User: What surface of the target does this antibody Fv cover? The target is a DUF1330 domain-containing protein from Reichenbachiella sp.

Target sequence: MEKVILVVLATINPLEKEAANHYMTQANEMFKSVGAKPLYKYPLEKQFIGKLNIQMTAAIEFPNQKSFDAVFESEAYQQLIPDREKGFSFLNAYISKPAAK

Starting Fv: VH: DVQLQESGPSLVKPSQTLSLTCSVTGDSVTRGAWSWIRKFPGNRLEYMGYVSSSGRTNYNPSLKSRISITRDTSKNQYYLDLNSVTTEDTATYYCANRGGKYWGQGTLVTVSA VL: DIVLTQSPATLSVTPGNSVSLSCRASQSVYSFLHWYQQKSHESPRLLIKFASTLESGIPSRFSGSGSGTDFTLSINSVETEDFGMYFCQQLTPLSVTFGGGTKLEIK

Modelled complex:
Amino acid sequence: MEKVILVVLATINPLEKEAANHYMTQANEMFKSVGAKPLYKYPLEKQFIGKLNIQMTAAIEFPNQKSFDAVFESEAYQQLIPDREKGFSFLNAYISKPAAK
Amino acid sequence: DVQLQESGPSLVKPSQTLSLTCSVTGDSVTRGAWSWIRKFPGNRLEYMGYVSSSGRTNYNPSLKSRISITRDTSKNQYYLDLNSVTTEDTATYYCANRGGKYWGQGTLVTVSA
Amino acid sequence: DIVLTQSPATLSVTPGNSVSLSCRASQSVYSFLHWYQQKSHESPRLLIKFASTLESGIPSRFSGSGSGTDFTLSINSVETEDFGMYFCQQLTPLSVTFGGGTKLEIK
């Protein structure tokens, strides 16, 4: 089945570290529960080109679209949205797919 | 305050379709996800499925060929249709929000010739 | 499918004593487990969400613990209103299932 890649760029709100940590911990458990796995996770130490100040990047691979939808439509995920909004001063997420081959 | 109430027939004949309505007050059926659960004689609970805020449905695989959950946002109601019932579908049927905080009072449906 | 096994099937207790009810999952459900109470002729009542979070309006004598495969609902100093059925429910993103229940009855 076609895998789904979630790419995340984020900066933690330093005044809300507990909310950010709770979101990340619980979201990671949900990812694991459907067989999703991290492809990479990197802190971003300094900006080389551009002007957008991002602290971290990650990618998560989901086995298929069904598993992706199951996580993000779940009651457990919906209850985390306030922590996501409070805990991150910036968070963008992008849906992608594996490169051919 | 959110309230849910089931309505529909209490007696259905085998091979017919069981159709139930859940009326929701105090919240919109377009907010969150709304589910059907049934309780068999002997106190066994079975999760049947839900309709999400986007209208997407998710069904228990054991029921997938027979179940349909739909909604009418103008009436603030959602529905259960269970096709081709047998006596084994005799149960108390509940509507509930997916989070499990709000439940209807339940309605007993007997499937009998 | 994820099977939830609740034990004991029946638990007899004198009011005032404390009890623990067990729910065991056939595979990890992480913390995605709820506990419900259901009295005769009533709808289920959510007690504990996500293994250990007490639902608003539920007495503090109820508590939940565990993660992964082993979960416990504890009732400190059982009151007469607590008798009835107790169900665990797992709600991992891929499925929702219920345990077979534990009947809590007066000794």
């Amino acid at each position: 089945m076609e895998k789904v890649i979630l790419v995340v760029l984020a900066t933690i709100n330093p005044l809300e570290k507990e909310a950010a940590n709770h979101y990340m911990t619980q979201a990671n458990e949900m990812f694991k529960s459907v067989g999703a796995k991290p492809l990479y996770k990197y802190p971003l130490e300094k900006q080389f080109i551009g002007k957008l100040n991002i602290q971290m990047t990650a990618a998560i691979e989901f086995p298929n679209q069904k598993s992706f939808d199951a996580v993000f439509e779940s009651e457990a995920y919906q209850q985390l949205i306030p922590d996501r909004e409070k805990g991150f001063s910036f968070l963008n997420a992008y849906i992608s797919k594996p490169a051919a081959k | 305050d959110v309230q849910l109430q089931e309505s529909g027939p209490s007696l259905v004949k085998p091979s017919q379709t069981l159709s139930l309505t859940c009326s929701v007050t105090g919240d919109s059926v377009t907010r969150g996800a709304w589910s059907w659960i049934r309780k068999f004689p002997g106190n066994r609970l079975e999760y049947m499925g839900y309709v999400s805020s986007s209208g997407r449905t998710n069904y228990n695989p054991s029921l997938k060929s027979r179940i349909s959950i739909t909604r009418d946002t103008s009436k603030n109601q959602y529905y259960l249709d269970l096709n081709s019932v047998t006596t084994e579908d005799t149960a108390t049927y509940y509507c509930a929000n997916r989070g499990g905080k709000y439940w209807g009072q339940g309605t007993l449906v007997t499937v009998s010739a | 499918d994820i099977v939830l096994t609740q034990s004991p099937a029946t638990l007899s207790v004198t009011p005032g004593n404390s009890v623990s009810l067990s729910c065991r999952a056939s595979q990890s459900v992480y913390s995605f487990l709820h506990w419900y109470q259901q009295k005769s002729h009533e709808s289920p009542r959510l007690l504990i969400k996500f293994a250990s979070t007490l639902e608003s309006g539920i007495p503090s004598r109820f508590s939940g613990s565990g993660s992964g495969t082993d979960f416990t609902l504890s009732i400190n100093s059982v009151e007469t209103e607590d008798f009835g059925m107790y169900f665990c429910q797992q709600l991992t993103p891929l499925s929702v299932t219920f345990g077979g229940g534990t009947k809590l009855e007066i000794k």

Model: The modelled site is a mostly helical surface, where glutamates, glutamines and a histidine lie among nonpolar side chains. The structures are predictions, and every verdict on binding is computed from them rather than measured. Numbering runs sequentially along each chain, without an antibody numbering scheme.

User: How does heavy-chain R98N + light-chain S31Y compare with the start?

Model: It scores below the start, which remains the current lead. The changes remove a positive charge from CDR-H3 and put a large aromatic ring in CDR-L1. Neither design can be placed reliably on the target, so contacts offer no explanation.

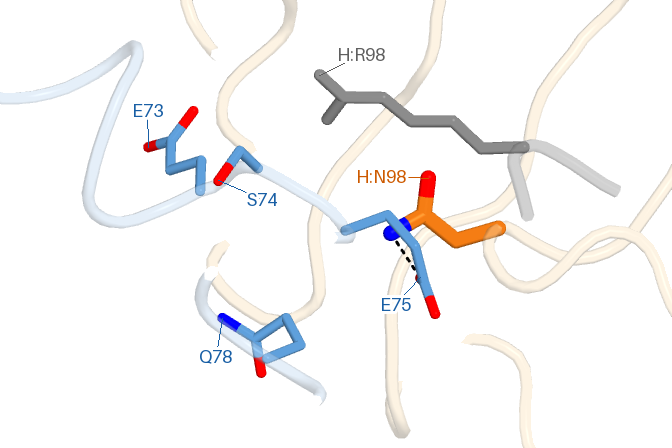
Heavy-chain R98N is shown near target Glu73, Ser74, Glu75 and Gln78, with the old side chain gray, the new one orange and target residues blue. Throughout, dashed lines are the polar contacts of just the one model drawn; a bond that most other predictions lack is treated as absent in the text.

User: What about light-chain F32L + P93Q?

Model: This mutant is expected to be a weaker binder than the start. CDR-L1 trades a ring for a branched side chain, and CDR-L3 trades rigid proline for flexible glutamine. With the binding arrangement uncertain, the cause is unclear.

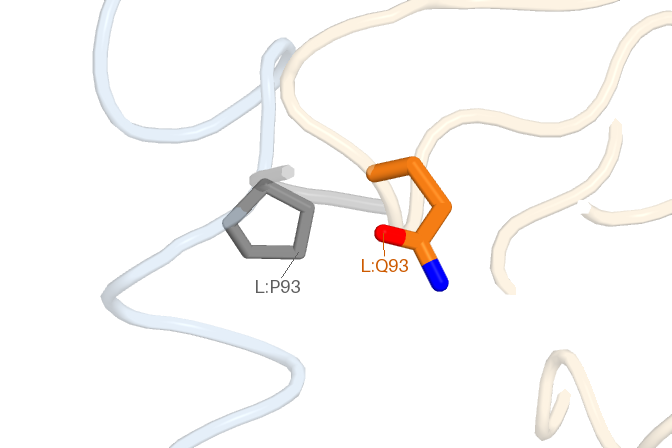
Light-chain P93Q is shown with the old binder overlaid on the new pose and no target residue near enough to draw.

User: And light-chain S31P alone?

Model: It also scores below the start. Proline removes a hydroxyl and restricts the CDR-L1 backbone, but there is no dependable model of the complex to link either effect to the result.

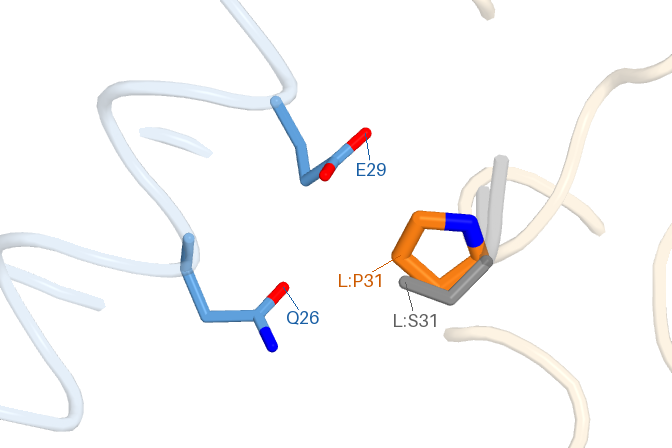
Light-chain S31P appears beside target Gln26 and Glu29.

User: What does heavy-chain V29I + light-chain L91A do?

Model: A weaker binder is expected. One nonpolar side chain grows in CDR-H1 while another shrinks in CDR-L3. The Fv's placement remains unresolved, and neither change can be singled out.

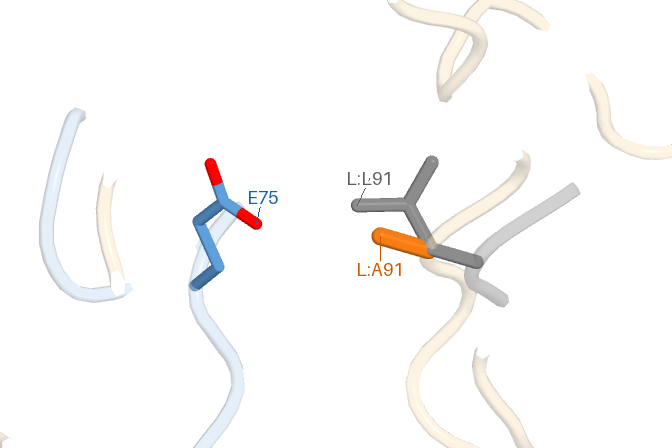
Light-chain L91A is drawn with target Glu75.

User: How does light-chain Y30H + F32A fare?

Model: The pair scores below the start. It reduces aromatic bulk in CDR-L1, though the models are too uncertain to say whether any contact is lost.

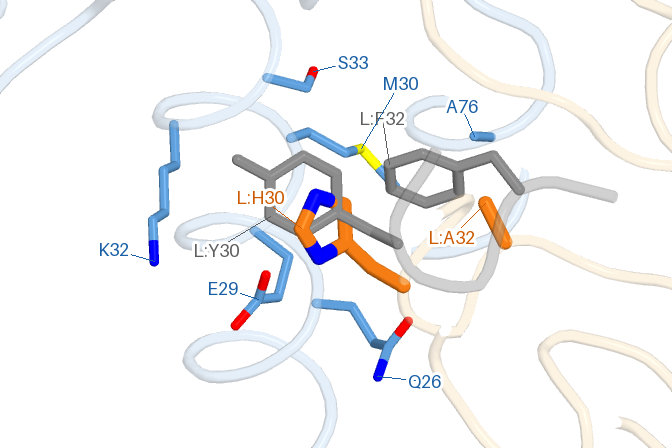
Light-chain Y30H + F32A is shown with target Gln26, Glu29, Met30, Lys32, Ser33 and Ala76.

User: And heavy-chain G99D + light-chain Y30F?

Model: This is expected to be a weaker binder, so the start is still the current lead. CDR-H3 gains an acid in place of flexible glycine, and CDR-L1 loses a hydroxyl. Again, there are no trustworthy contacts to interpret.

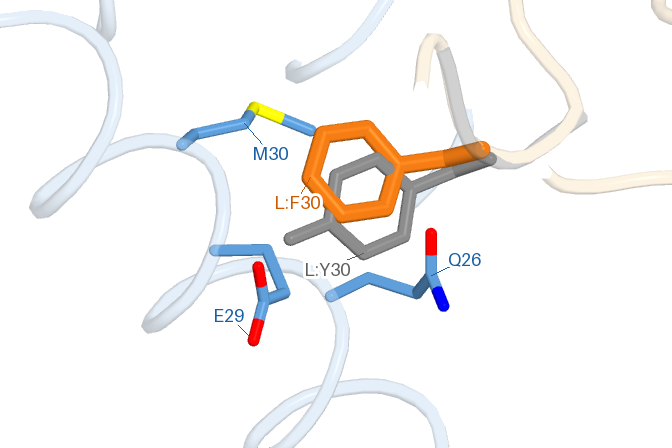
Light-chain Y30F appears near target Gln26, Glu29 and Met30, with the old binder overlaid on the new pose.

User: What happens with light-chain F32M + K49N?

Model: It scores above the start and becomes the current lead, carrying both changes forward. The Fv now takes a well-defined position in the model. Light-chain Met32 in CDR-L1 rests against target Met30 and Ala76, while light-chain Asn49 in the framework just grazes target His22. Flexible methionine may fit that nonpolar patch better than a rigid ring, and a short, neutral amide may suit the histidine better than lysine. This mutant cannot separate the two effects.

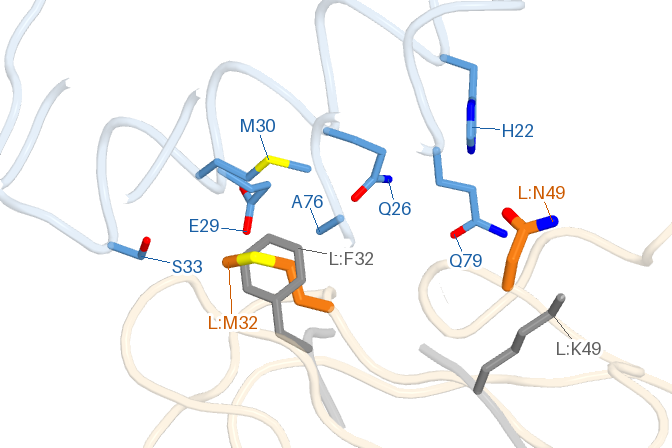
Light-chain F32M + K49N is shown among target residues including His22, Gln26, Met30 and Ala76.

User: What about light-chain F50V?

Model: It is expected to be a much weaker binder than the current lead. Light-chain Phe50 in CDR-L2 lies against target His22, Gln26, Met30, Ala76 and Leu80, bridging two helical stretches. With valine, the prediction no longer settles on a reliable arrangement, probably because the smaller side chain cannot span that surface.

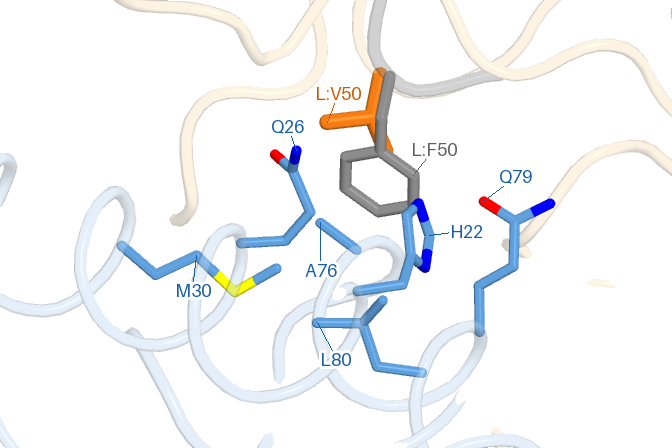
Light-chain F50V is overlaid on the earlier pose, with target His22, Gln26, Met30, Ala76, Gln79 and Leu80.

User: How does heavy-chain G99R + light-chain L91W do?

Model: It scores far below the current lead. Beforehand, heavy-chain Gly99 brushes target Glu75 and Gln79, and light-chain Leu91 sits against target Glu75 and Ala76. Afterward, the Fv has no dependable placement. Two bulky replacements near the same glutamate may crowd the interface, although either could be responsible alone.

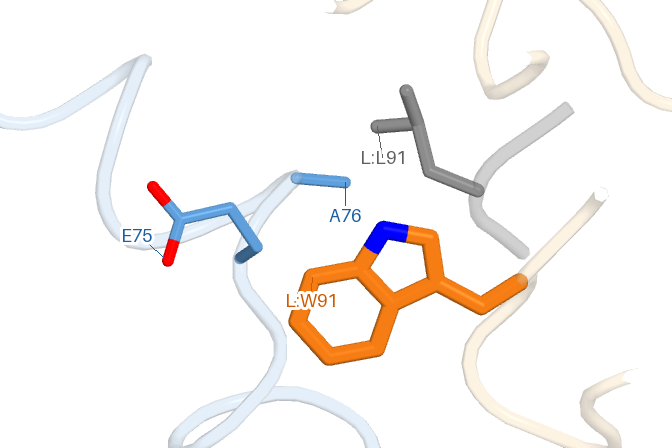
Light-chain L91W is drawn beside target Glu75 and Ala76.

User: And heavy-chain S52N + light-chain S31T?

Model: A much stronger binder is expected, and this mutant becomes the current lead. Light-chain Ser31 only skims target Gln26 and Glu29, whereas Thr31 hydrogen-bonds to the glutamine and presses against the glutamate. Threonine's extra methyl may add packing while steadying its hydroxyl.

In CDR-H2, heavy-chain Ser52 has no consistent target contact, and Asn52 only just reaches target Gln78. Heavy-chain Asn58 also gains a hydrogen bond to the backbone of target Glu73. The credit belongs to the pair, since neither change is seen alone.

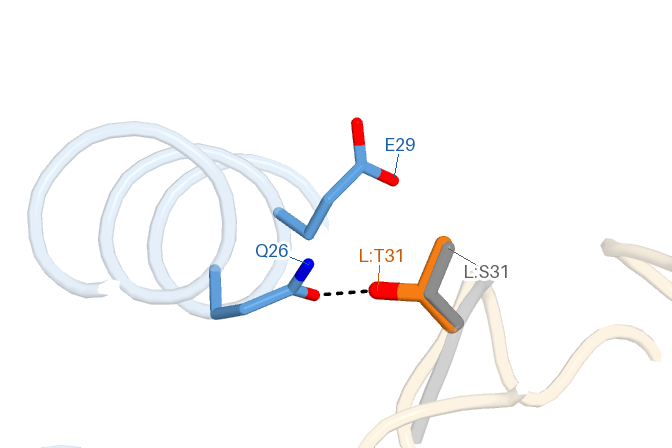
Light-chain S31T is shown with target Gln26 and Glu29.

User: What does heavy-chain Y50D do?

Model: It scores far below the current lead. Heavy-chain Tyr50 in CDR-H2 hydrogen-bonds to the backbone of target Glu73 and leans on that residue and target Gln78. With aspartate, the binding arrangement becomes uncertain. It likely lacks the reach to replace tyrosine, and its charge may be repelled by the nearby glutamates.

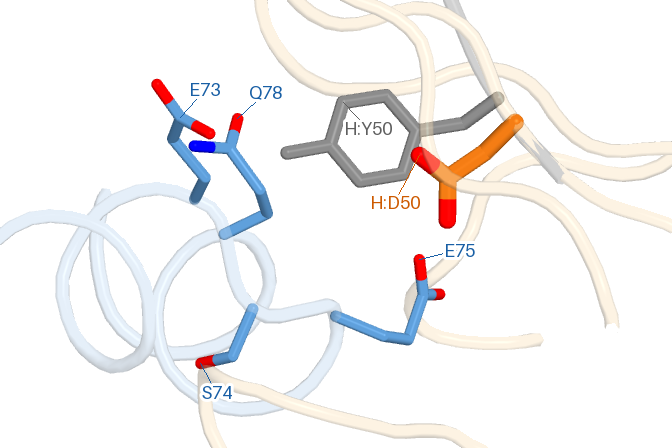
Heavy-chain Y50D is overlaid on the earlier pose, with target Glu73, Ser74, Glu75 and Gln78.

User: How about light-chain L91N?

Model: This mutant scores above the current lead and replaces it. Leucine offers only nonpolar contact with target Glu75 and Ala76. Asparagine keeps the alanine contact and hydrogen-bonds to target Glu75 and Gln79, suggesting that a similarly sized amide suits this polar spot better.

The surroundings adjust too. Heavy-chain Gly99 gains a backbone hydrogen bond to target Glu75, heavy-chain Tyr50 meets target Ser74, and light-chain Phe50 meets target Gln79. In exchange, heavy-chain Tyr47 and Asn58 lose their respective hydrogen bonds to target Glu75 and Glu73, and heavy-chain Arg98 leaves target Gln78.

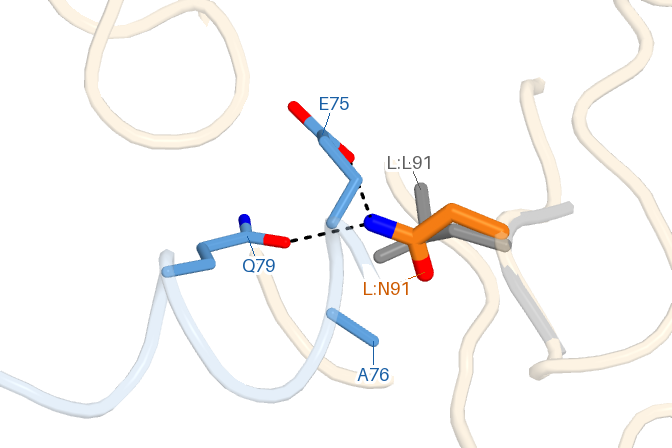
Light-chain L91N appears with target Glu75, Ala76 and Gln79.

User: What happens with light-chain T53N?

Model: It scores about level with the current lead and is not kept. Light-chain Thr53 in CDR-L2 both touches and hydrogen-bonds to target His22, while asparagine retains only the packing. The bond from heavy-chain Gly99 to target Glu75 also disappears, so neither hydrogen bond seems essential here.

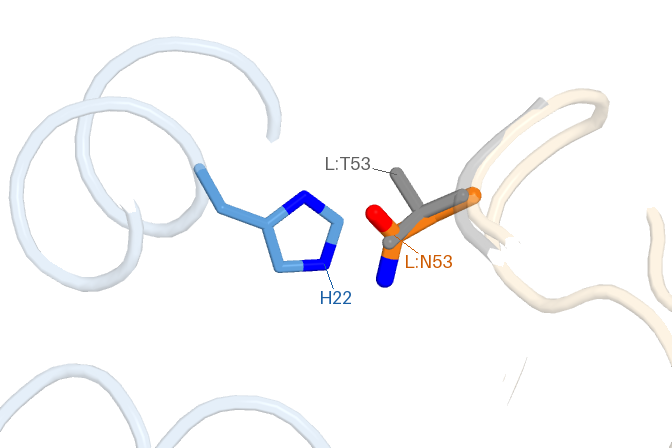
Light-chain T53N is drawn next to target His22.

User: And light-chain T31I?

Model: It is expected to be a much weaker binder. Isoleucine lies against target Gln26 and Glu29 but cannot make threonine's hydrogen bond to the glutamine. Light-chain Asn49 also loses its bond to target His22, as does heavy-chain Gly99 to target Glu75. The hydroxyl probably matters, though isoleucine's extra bulk may also shift the interface.

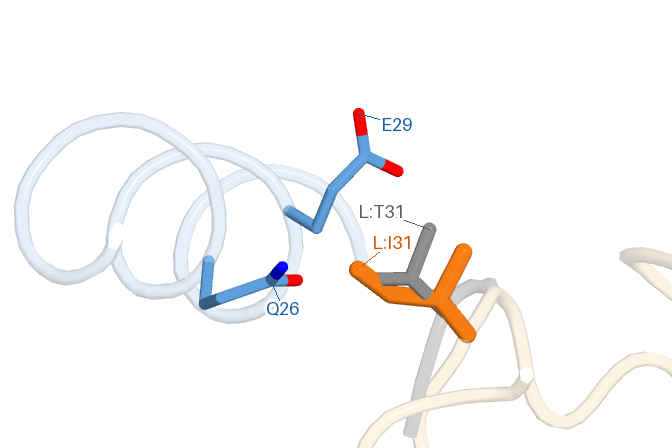
Light-chain T31I is shown beside target Gln26 and Glu29.

User: How does heavy-chain G32L + R98K fare?

Model: The pair scores far below the current lead. Heavy-chain Gly32 in CDR-H1 lightly contacts target Gln78, and heavy-chain Arg98 rests on target Pro82. Both replacements meet target Glu75 instead, leucine closely and lysine marginally, while heavy-chain Tyr50 loses its bond to the target Glu73 backbone. Charge is conserved, so altered shape is a plausible cause, but the blame cannot be divided.

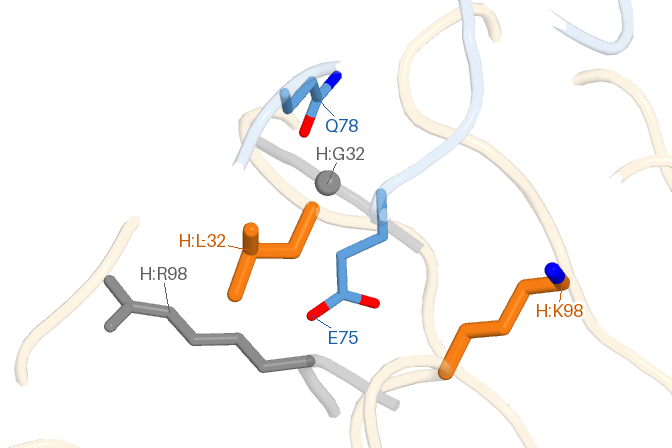
Heavy-chain G32L + R98K appears near target Glu75 and Gln78, with the old binder overlaid on the new pose.

User: What about light-chain N49K?

Model: A much weaker binder is expected. Light-chain Asn49 hydrogen-bonds to target His22 in the current lead, whereas the restored lysine finds no lasting partner on the target. Packing also disappears between heavy-chain Arg98 and target Pro82, light-chain Phe50 and target Ala76, and light-chain Pro93 and target Ser74. This reversal isolates asparagine's value in the current lead, and suggests that a long, charged framework residue here disturbs how both chains sit.

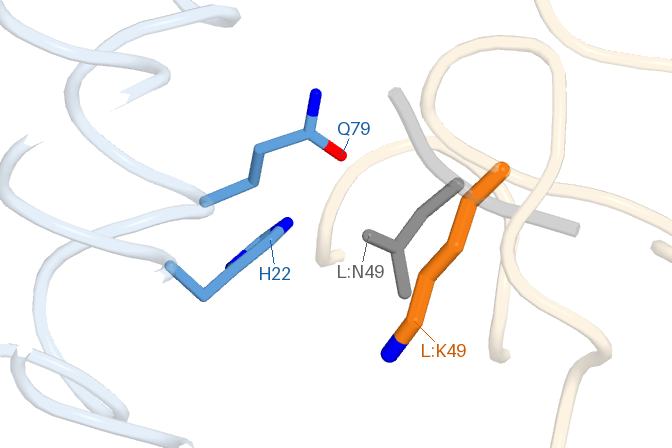
Light-chain N49K is drawn with target His22 and Gln79.

User: And heavy-chain Y50S + light-chain N91K?

Model: It scores far below the current lead. Heavy-chain Ser50 still touches target Glu75 but lacks tyrosine's bond to the target Glu73 backbone and its contact with target Ser74. Light-chain Lys91 keeps the bond to target Gln79 while giving up target Glu75 and Ala76.

New hydrogen bonds join heavy-chain Ser35 to target Glu75 and light-chain Thr31 to target Glu29. However, heavy-chain Arg98, heavy-chain Gly99 and light-chain Met32 lose their respective interactions with target Pro82, Glu75 and Ala76. The new bonds apparently cannot offset the lost fit, and each change's share is unknown.

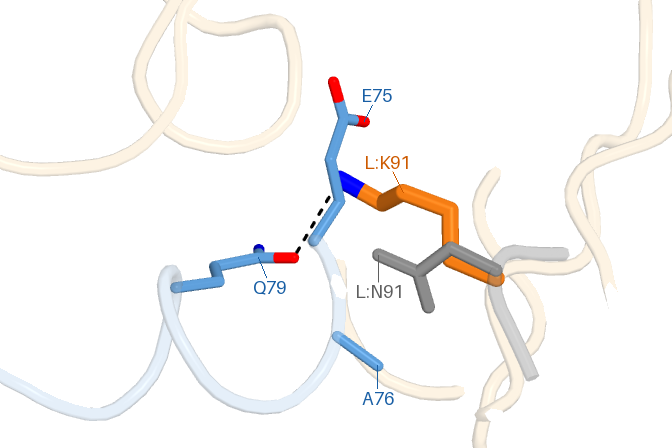
Light-chain N91K is shown with target Glu75, Ala76 and Gln79.

User: Which design comes out best overall?

Model: The best carries heavy-chain S52N with light-chain S31T + F32M + K49N + L91N. It is expected to be a much stronger binder than the start, and its interface is predicted with confidence.

Final Fv: VH: DVQLQESGPSLVKPSQTLSLTCSVTGDSVTRGAWSWIRKFPGNRLEYMGYVNSSGRTNYNPSLKSRISITRDTSKNQYYLDLNSVTTEDTATYYCANRGGKYWGQGTLVTVSA VL: DIVLTQSPATLSVTPGNSVSLSCRASQSVYTMLHWYQQKSHESPRLLINFASTLESGIPSRFSGSGSGTDFTLSINSVETEDFGMYFCQQNTPLSVTFGGGTKLEIK

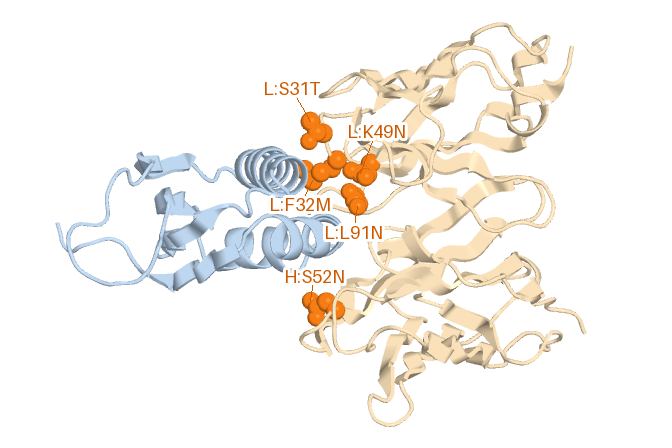
The whole final complex shows the target in pale blue and the binder in pale orange, with side chains that differ from the start as orange spheres.

User: What does this target want from a binder?

Model: The predictions favor a nonpolar center bordered by compact hydrogen-bonding groups. Aromatic light-chain Phe50 and flexible light-chain Met32 cover target Met30 and Ala76. Around them, light-chain Thr31 offers a hydroxyl to target Gln26, light-chain Asn49 an amide to target His22, and light-chain Asn91 an amide to target Glu75 and Gln79. Light-chain position 53 accepts threonine or asparagine.

They also favor heavy-chain Tyr50 reaching the target Glu73 backbone. Heavy-chain Gly32, Arg98 and Gly99 look worth keeping, though that evidence comes from paired changes. Heavy-chain Arg31 and Arg56 form modelled salt bridges to target Glu85 and Glu73, respectively, but no mutant tests them.

The predictions argue against a small side chain at position 50 of either chain, lysine at light-chain 49 and isoleucine at light-chain 31. More tentatively, they disfavor long or bulky replacements near target Glu75, even those with a complementary positive charge.